Nanobody design against the MMS19 nucleotide excision repair protein of Mucoromycota

Target sequence: MLTNCILLLKLFPLLIQSLSLPDPNLKVSTLDTFHMTTADAPQVVVTHVNSLIPAMLNLSKATEANTMKVRIAALRCLSQFPSALRYDVLRPFKTQVLAELAQALDDKKRLVRRHAVDCRAKWLVLNSHI

Starting nanobody, numbered sequentially along the chain: DVQLVESGGGLVQPGGSLRLSCAYSGSISSIYYIDWYRQAPGKERELVAGIPVLPGLKADSTNYADSVKGRFTISRDSAKNTVYLQMNSLKPEDTAVYYCNALTLRGGRLSQYWGQGTQVTVSS

A model of the two together, with the target as the first chain:
Amino acid sequence: MLTNCILLLKLFPLLIQSLSLPDPNLKVSTLDTFHMTTADAPQVVVTHVNSLIPAMLNLSKATEANTMKVRIAALRCLSQFPSALRYDVLRPFKTQVLAELAQALDDKKRLVRRHAVDCRAKWLVLNSHI
Amino acid sequence: DVQLVESGGGLVQPGGSLRLSCAYSGSISSIYYIDWYRQAPGKERELVAGIPVLPGLKADSTNYADSVKGRFTISRDSAKNTVYLQMNSLKPEDTAVYYCNALTLRGGRLSQYWGQGTQVTVSS
């Protein structure tokens, strides 16, 4: 557990950087790592939300670079944050996330729209008492 | 899986130089980082230097242990899938088995792979 945390801290800047690379399978694998890390070691994720949230929002949008699997993986990560991370960390991002989910809510793929609706619902109930 | 083969070790006098190579193969698209570690007799394995190797990542994330800064240089040749450790101004304290280590991400899981090691001996 401690060794994995140290390795994750070492890799996190590189993992964020890899989200900019063109390989969609690498992007999905990286997002799955962030999803697992958010559950297992949220303290690592908290230090990177300023980079992670904008990157995940960009990856949730229907562009030629963002396959359906990439868009779904990004939405899964974003939807997890309200239950896993403290309100104080997420509060500055609430308005931006809700505004930028609009494209995923209108995505032509039903599965993407379903994940976007779930993500929106979880971010809407974000408040100071959770 | 990932395989790592070190080479270039040997016997050298103090002040001399050696260049170690770490050739990596297998699932190389999953390798993010290659580190060199060393282990002297009776001591714990310690980090010496590290470099990112995933294609497209910037090499500005290189790092060095304080004891080797200015004397050792880590570099990579992506065309040969090889990482090098240039060791200059060698001291008896640098005597150790040198191991390369690959830090990988596959299916959302972090893993480490180790080579078999190469002996470096610095002696008068």

All structures and binding outcomes here are computational predictions, not measurements.

Round 1. Y33R+G56V+L105S is predicted to be strongly deleterious relative to the starting design, our first reference. Originally, binder Tyr33 (CDR1) rests against target Lys10 and Leu14, Gly56 (CDR2) grazes target Gln17 and Leu21, and Leu105 (CDR3) meets target Thr33. The variant cannot be placed reliably. Arginine beside a lysine may be repelled, and serine gives up nonpolar surface, but the swaps cannot be judged separately.

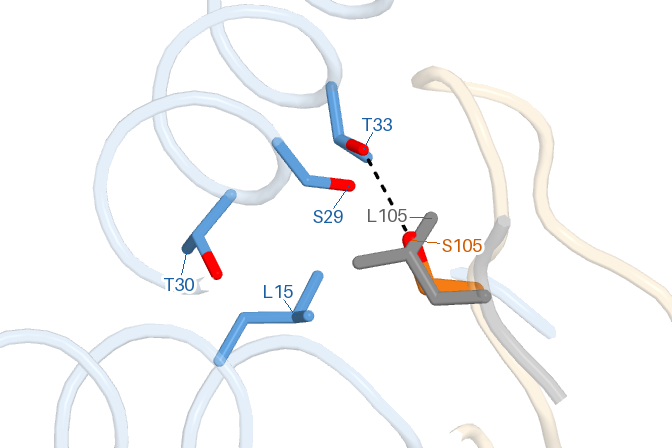
L105S near target Leu15, Ser29, Thr30 and Thr33, with the old side chain gray, the new one orange and target residues blue. Here and below, any dashes link polar atoms that lie close in one sampled model; the discussion ignores those that don't recur across predictions.

Round 2. G56T+G108V is expected to be a weaker binder than the reference. Where the glycines only brush the surface, Thr56 now meets target Leu21, and Val108 (CDR3) meets target Met36 and Thr37. However, binder Lys58 loses its backbone hydrogen bond to target Gln17, while binder Leu57 and Leu105 leave target Ser18 and Thr33, respectively. The branched side chains may gain their contacts by displacing their neighbors.

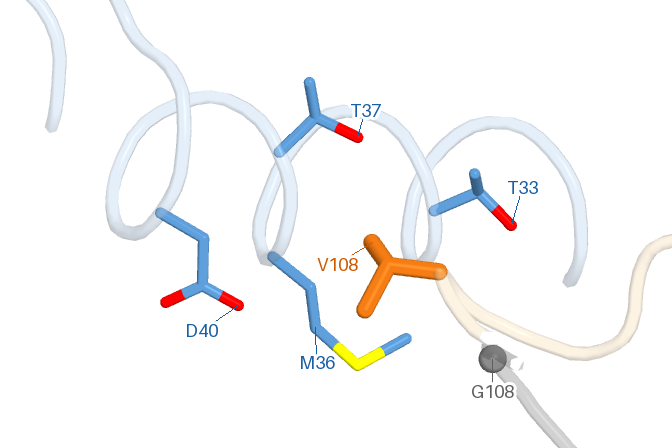
G108V near target Thr33, Met36, Thr37 and Asp40, with the old binder laid onto the new pose.

Round 3. Q112Y scores below the reference. Gln112 in CDR3 lies against target Leu7, whereas the tyrosine variant has no dependable binding pose. A rigid ring may fit poorly here, though no modelled contacts are available to confirm that.

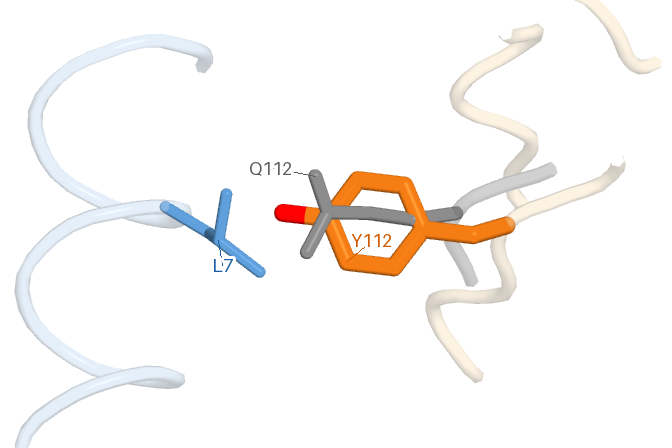
Q112Y beside target Leu7.

Round 4. L103F+L105I+L110I is predicted to be neutral, so the reference stays. In CDR3, Phe103 keeps the leucine's contacts with target Leu7 and Leu11 and adds Lys10. Ile105 moves from target Thr33 to Leu15, and Ile110 holds target Leu8 and Leu11 but releases Leu7. These hydrophobic swaps seem to redistribute packing without improving it.

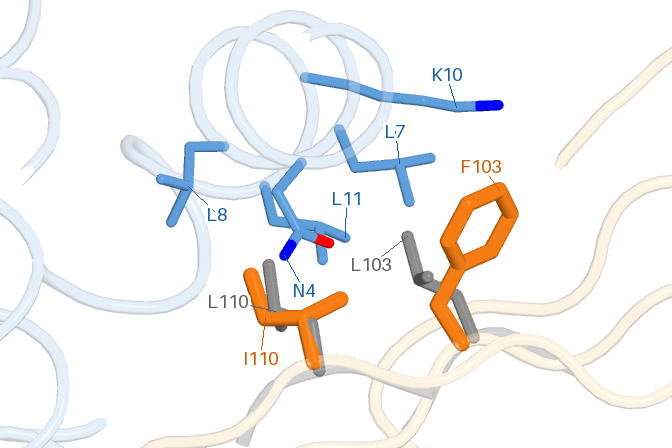
L110I and L103F among target Asn4, Leu7, Leu8, Lys10 and Leu11.

Round 5. L103I is predicted to strengthen binding and becomes the reference. Isoleucine touches the same target residues as leucine, Leu7 and Leu11. The gains come elsewhere: binder Tyr32 hydrogen-bonds to target Ser18, binder Tyr33 reaches target Leu11, and binder Leu105 reaches target Ser29. Branching closer to the backbone may seat the surrounding loops better while preserving the hydrophobic match.

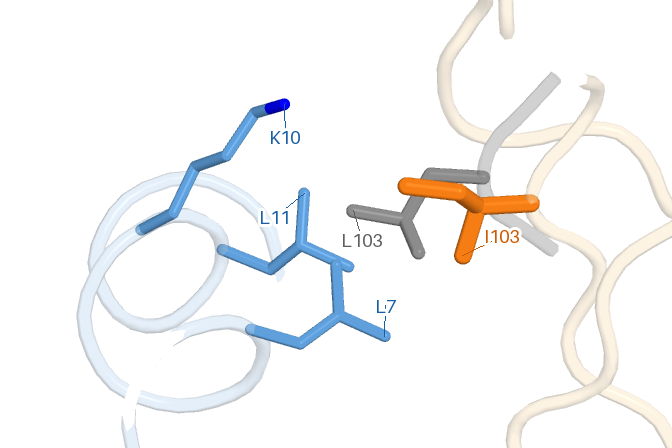
L103I beside target Leu7, Lys10 and Leu11.

Round 6. The calculation disfavors D35Y. Asp35 in CDR1 forms a salt bridge with target Lys10, which tyrosine exchanges for packing against target Leu7. Binder Tyr33 also loses Lys10, and binder Tyr32 shifts its hydrogen bonding from target Thr30 to the backbone of Leu14 and Leu15. The new contacts apparently do not repay the lost charge pairing.

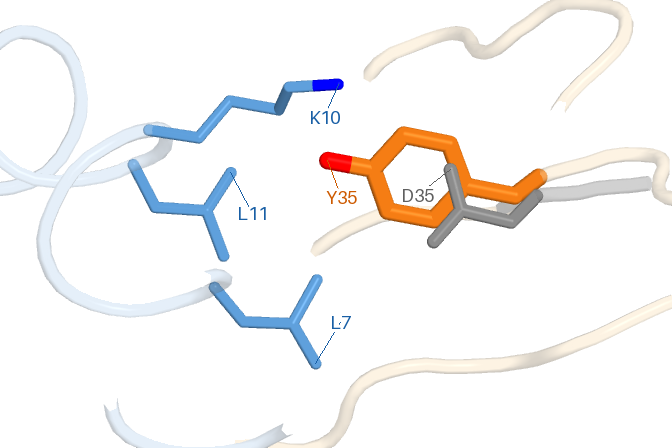
D35Y near target Leu7, Lys10 and Leu11.

Round 7. I103R scores far below the reference. Ile103 sits against target Leu7 and Leu11, but with arginine no credible complex emerges. The likely cause is a positive charge forced onto a nonpolar patch, close to the target's positively charged Lys10.

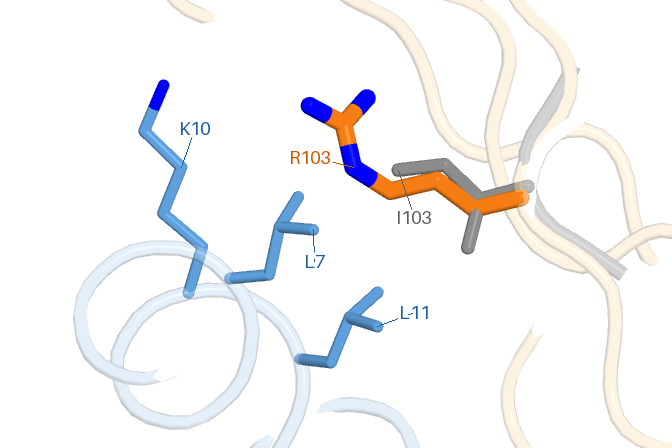
I103R beside target Leu7, Lys10 and Leu11.

Round 8. Y32P+I103M+L105H is expected to be a much weaker binder. Tyr32 in CDR1 spans target Leu14, Leu15, Ser18 and Leu26 and hydrogen-bonds to Ser18 and Thr30, whereas proline touches only Leu11. Met103 retains target Leu7 and Leu11, and His105 adds target Leu15 and a hydrogen bond to Thr33, although binder Gly108 loses its own bond there. Proline may distort CDR1, but the blame cannot be assigned to one swap.

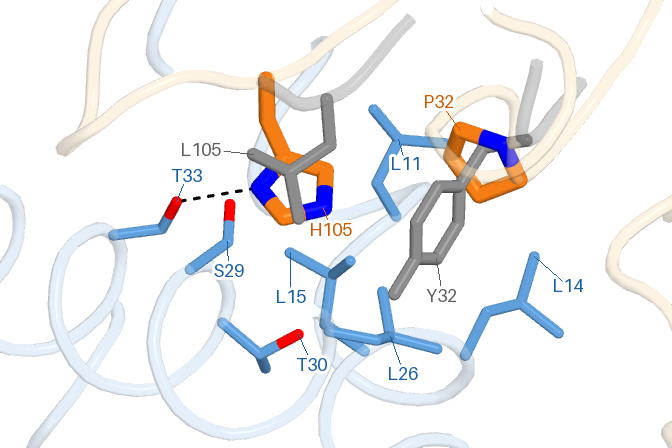
L105H and Y32P with target Leu11, Leu14, Leu15, Leu26, Ser29, Thr30 and Thr33.

Round 9. G56P+L57T+K58L is predicted to weaken binding sharply. In CDR2, Leu57 covers target Leu14, Gln17 and Leu21, while the smaller, more polar threonine finds no lasting partner. Binder positions 56 and 58 stay marginal, and binder Tyr32 loses target Ser18, Leu26 and Thr30. Lost hydrophobic cover and a backbone constrained by proline could both contribute.

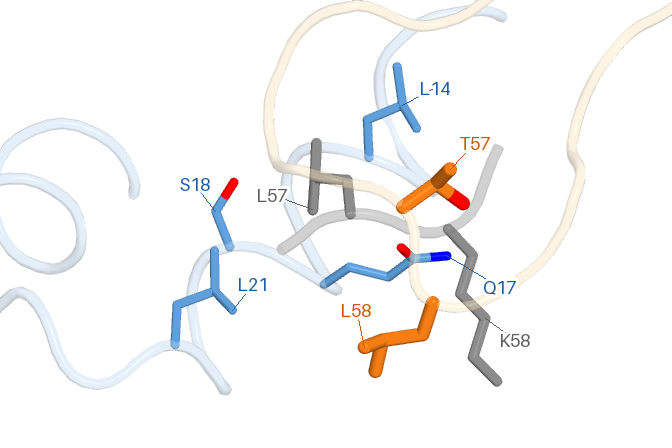
L57T and K58L near target Leu14, Gln17, Ser18 and Leu21.

Round 10. R106S leaves predicted binding essentially unchanged and is not adopted. Arg106 in CDR3 only skims target Ser29, and serine makes no consistent contact, so there seems little to lose here.

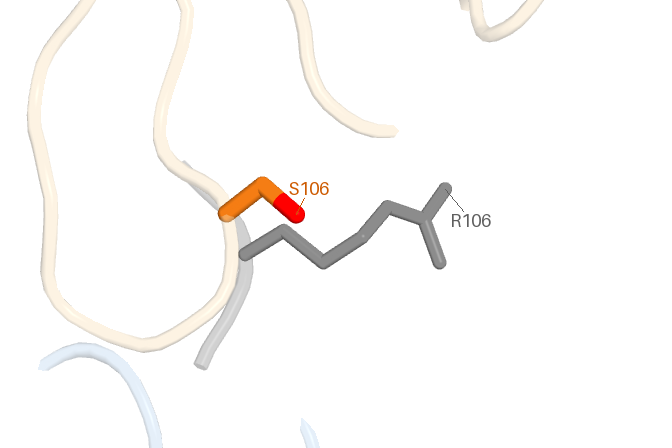
R106S, with no target residue close enough to be drawn.

Round 11. L105V scores level with the reference, which stands. Leu105 lies against target Ser29 and Thr30, while valine meets Thr33 instead, and binder Tyr32 lets go of target Leu14 and Ser18. A smaller aliphatic side chain appears adequate at this position.

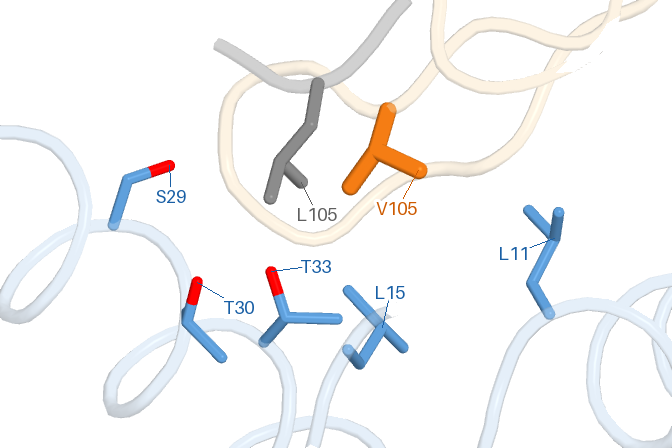
L105V among target Leu11, Leu15, Ser29, Thr30 and Thr33.

Round 12. Y32F+L54M is favored by the calculation and becomes the reference. Phe32 keeps target Leu14 and Leu15 but gives up the tyrosine's contact with Leu26 and its hydrogen bonds to Ser18 and Thr30. Met54 in CDR2 meets target Leu26, as leucine does. The contacts do not explain the gain, and neither swap is tested alone, but the tyrosine's hydrogen bonds are evidently dispensable.

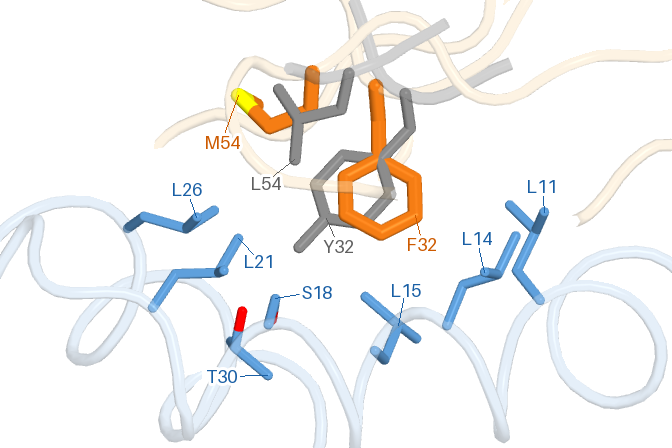
Y32F and L54M with target Leu11, Leu14, Leu15, Ser18, Leu21, Leu26 and Thr30.

Round 13. I31V+G108H+L110P is predicted to be beneficial, and all three swaps carry forward. Gly108 offers only a backbone hydrogen bond to target Thr33. Histidine lies across target Ser29, Asp32, Thr33 and Met36, hydrogen-bonding to Thr33 and the Ser29 backbone, so its polar ring seems suited to this mixed surface. Pro110 keeps target Leu7 and Leu8 and trades Leu11 for Asn4. Binder position 31 has no persistent contact before or after. This round alone cannot apportion the credit.

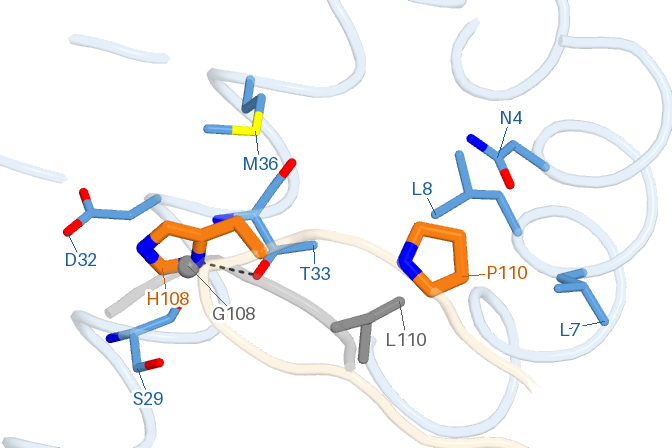
G108H and L110P with target Asn4, Leu7, Leu8, Ser29, Asp32, Thr33 and Met36.

Round 14. Y33I+H108G is predicted to be deleterious, and the reference is retained. Ile33 adds target Leu11 to the tyrosine's contacts with Lys10 and Leu14. Gly108 surrenders the histidine's packing and side-chain hydrogen bonding, leaving a backbone bond to target Thr33. Binder Met54 also loses target Leu14 and Ser18. Removing the histidine ring looks the likelier cost.

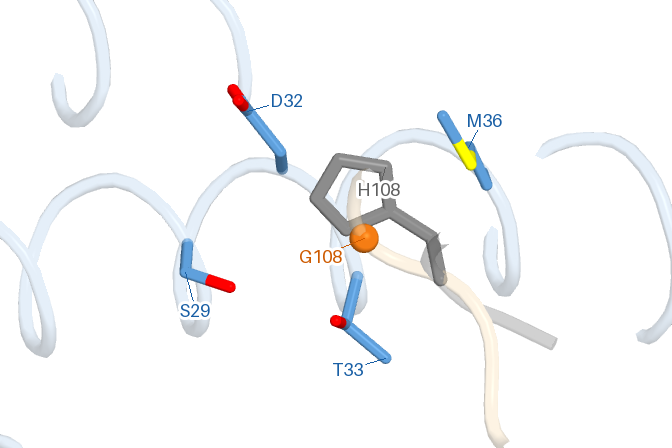
H108G beside target Ser29, Asp32, Thr33 and Met36.

Round 15. Y33I alone scores above the reference and replaces it. Isoleucine again keeps target Lys10 and Leu14 and adds Leu11, suggesting that a compact aliphatic group fits this helix face better than tyrosine. This design differs from the previous round's only at binder position 108, which isolates the predicted advantage of histidine over glycine.

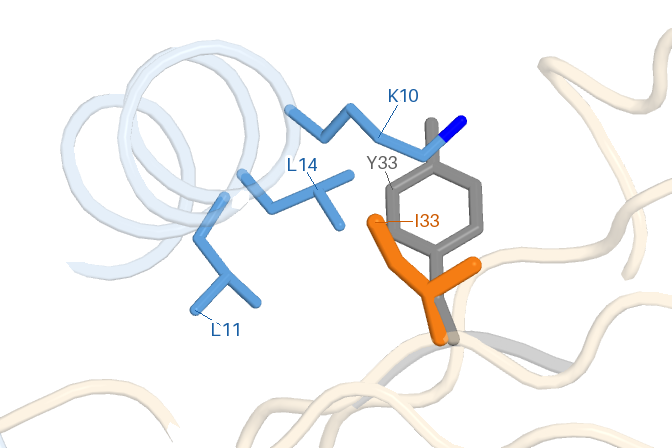
Y33I against target Lys10, Leu11 and Leu14.

Round 16. F32R+D35T+L105I is expected to bind more weakly and is not kept. Arg32 packs against target Leu11 and Leu14, which Phe32 now only grazes, but brings a charge to those leucines. Ile105 keeps target Leu11 and drops Leu15 and Thr33. Thr35 loses the salt bridge to target Lys10, although binder Tyr37 gains a hydrogen bond to that lysine. The lost bridge is a plausible cause, consistent with round 6, but is not isolated.

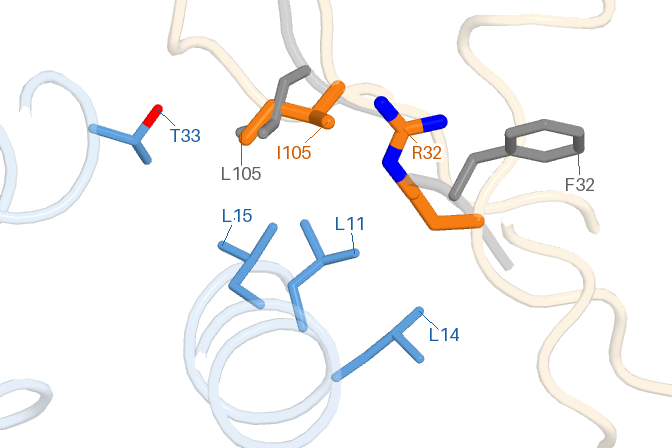
L105I and F32R near target Leu11, Leu14, Leu15 and Thr33.

The best design is that of round 15, carrying I31V+Y32F+Y33I+L54M+L103I+G108H+L110P. It is predicted to bind far better than the start, with a confidently modelled interface.

Final sequence: DVQLVESGGGLVQPGGSLRLSCAYSGSISSVFIIDWYRQAPGKERELVAGIPVMPGLKADSTNYADSVKGRFTISRDSAKNTVYLQMNSLKPEDTAVYYCNAITLRGHRPSQYWGQGTQVTVSS

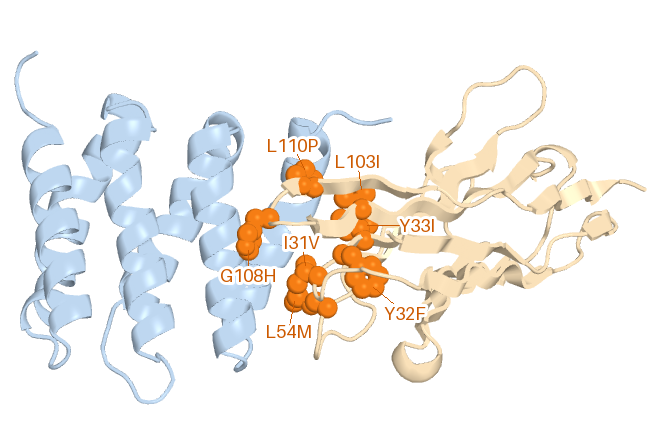
The whole final complex, with the target pale blue, the binder pale orange and side chains that differ from the start as orange spheres.

The predictions favor compact hydrophobic side chains over the target's helical strip of Leu7, Leu8, Leu11, Leu14 and Leu15. Binder Ile33 and Ile103 have the clearest support, each improving the prediction alone. Val31, Pro52, Leu105 and Pro110 complete that cover in the final model, while binder Met54 and Pro55 meet target Leu21.

Around this strip, the calculation prefers matched polar partners: binder Asp35 for target Lys10, and binder His108 for target Ser29 and Thr33. The final model also pairs binder Arg109 with target Asp40, an interaction never tested directly, and hydrogen-bonds binder Gln112 to the backbone of target Leu2. Binder position 106 tolerates serine, and 105 tolerates valine.

The predictions argue against arginine at binder position 103, tyrosine at 35 or 112, and a return to glycine at 108. Arginine at 32 or 33, proline at 32 and the reworking of 56 to 58 also warrant caution, though each is disfavored only in combination with other swaps.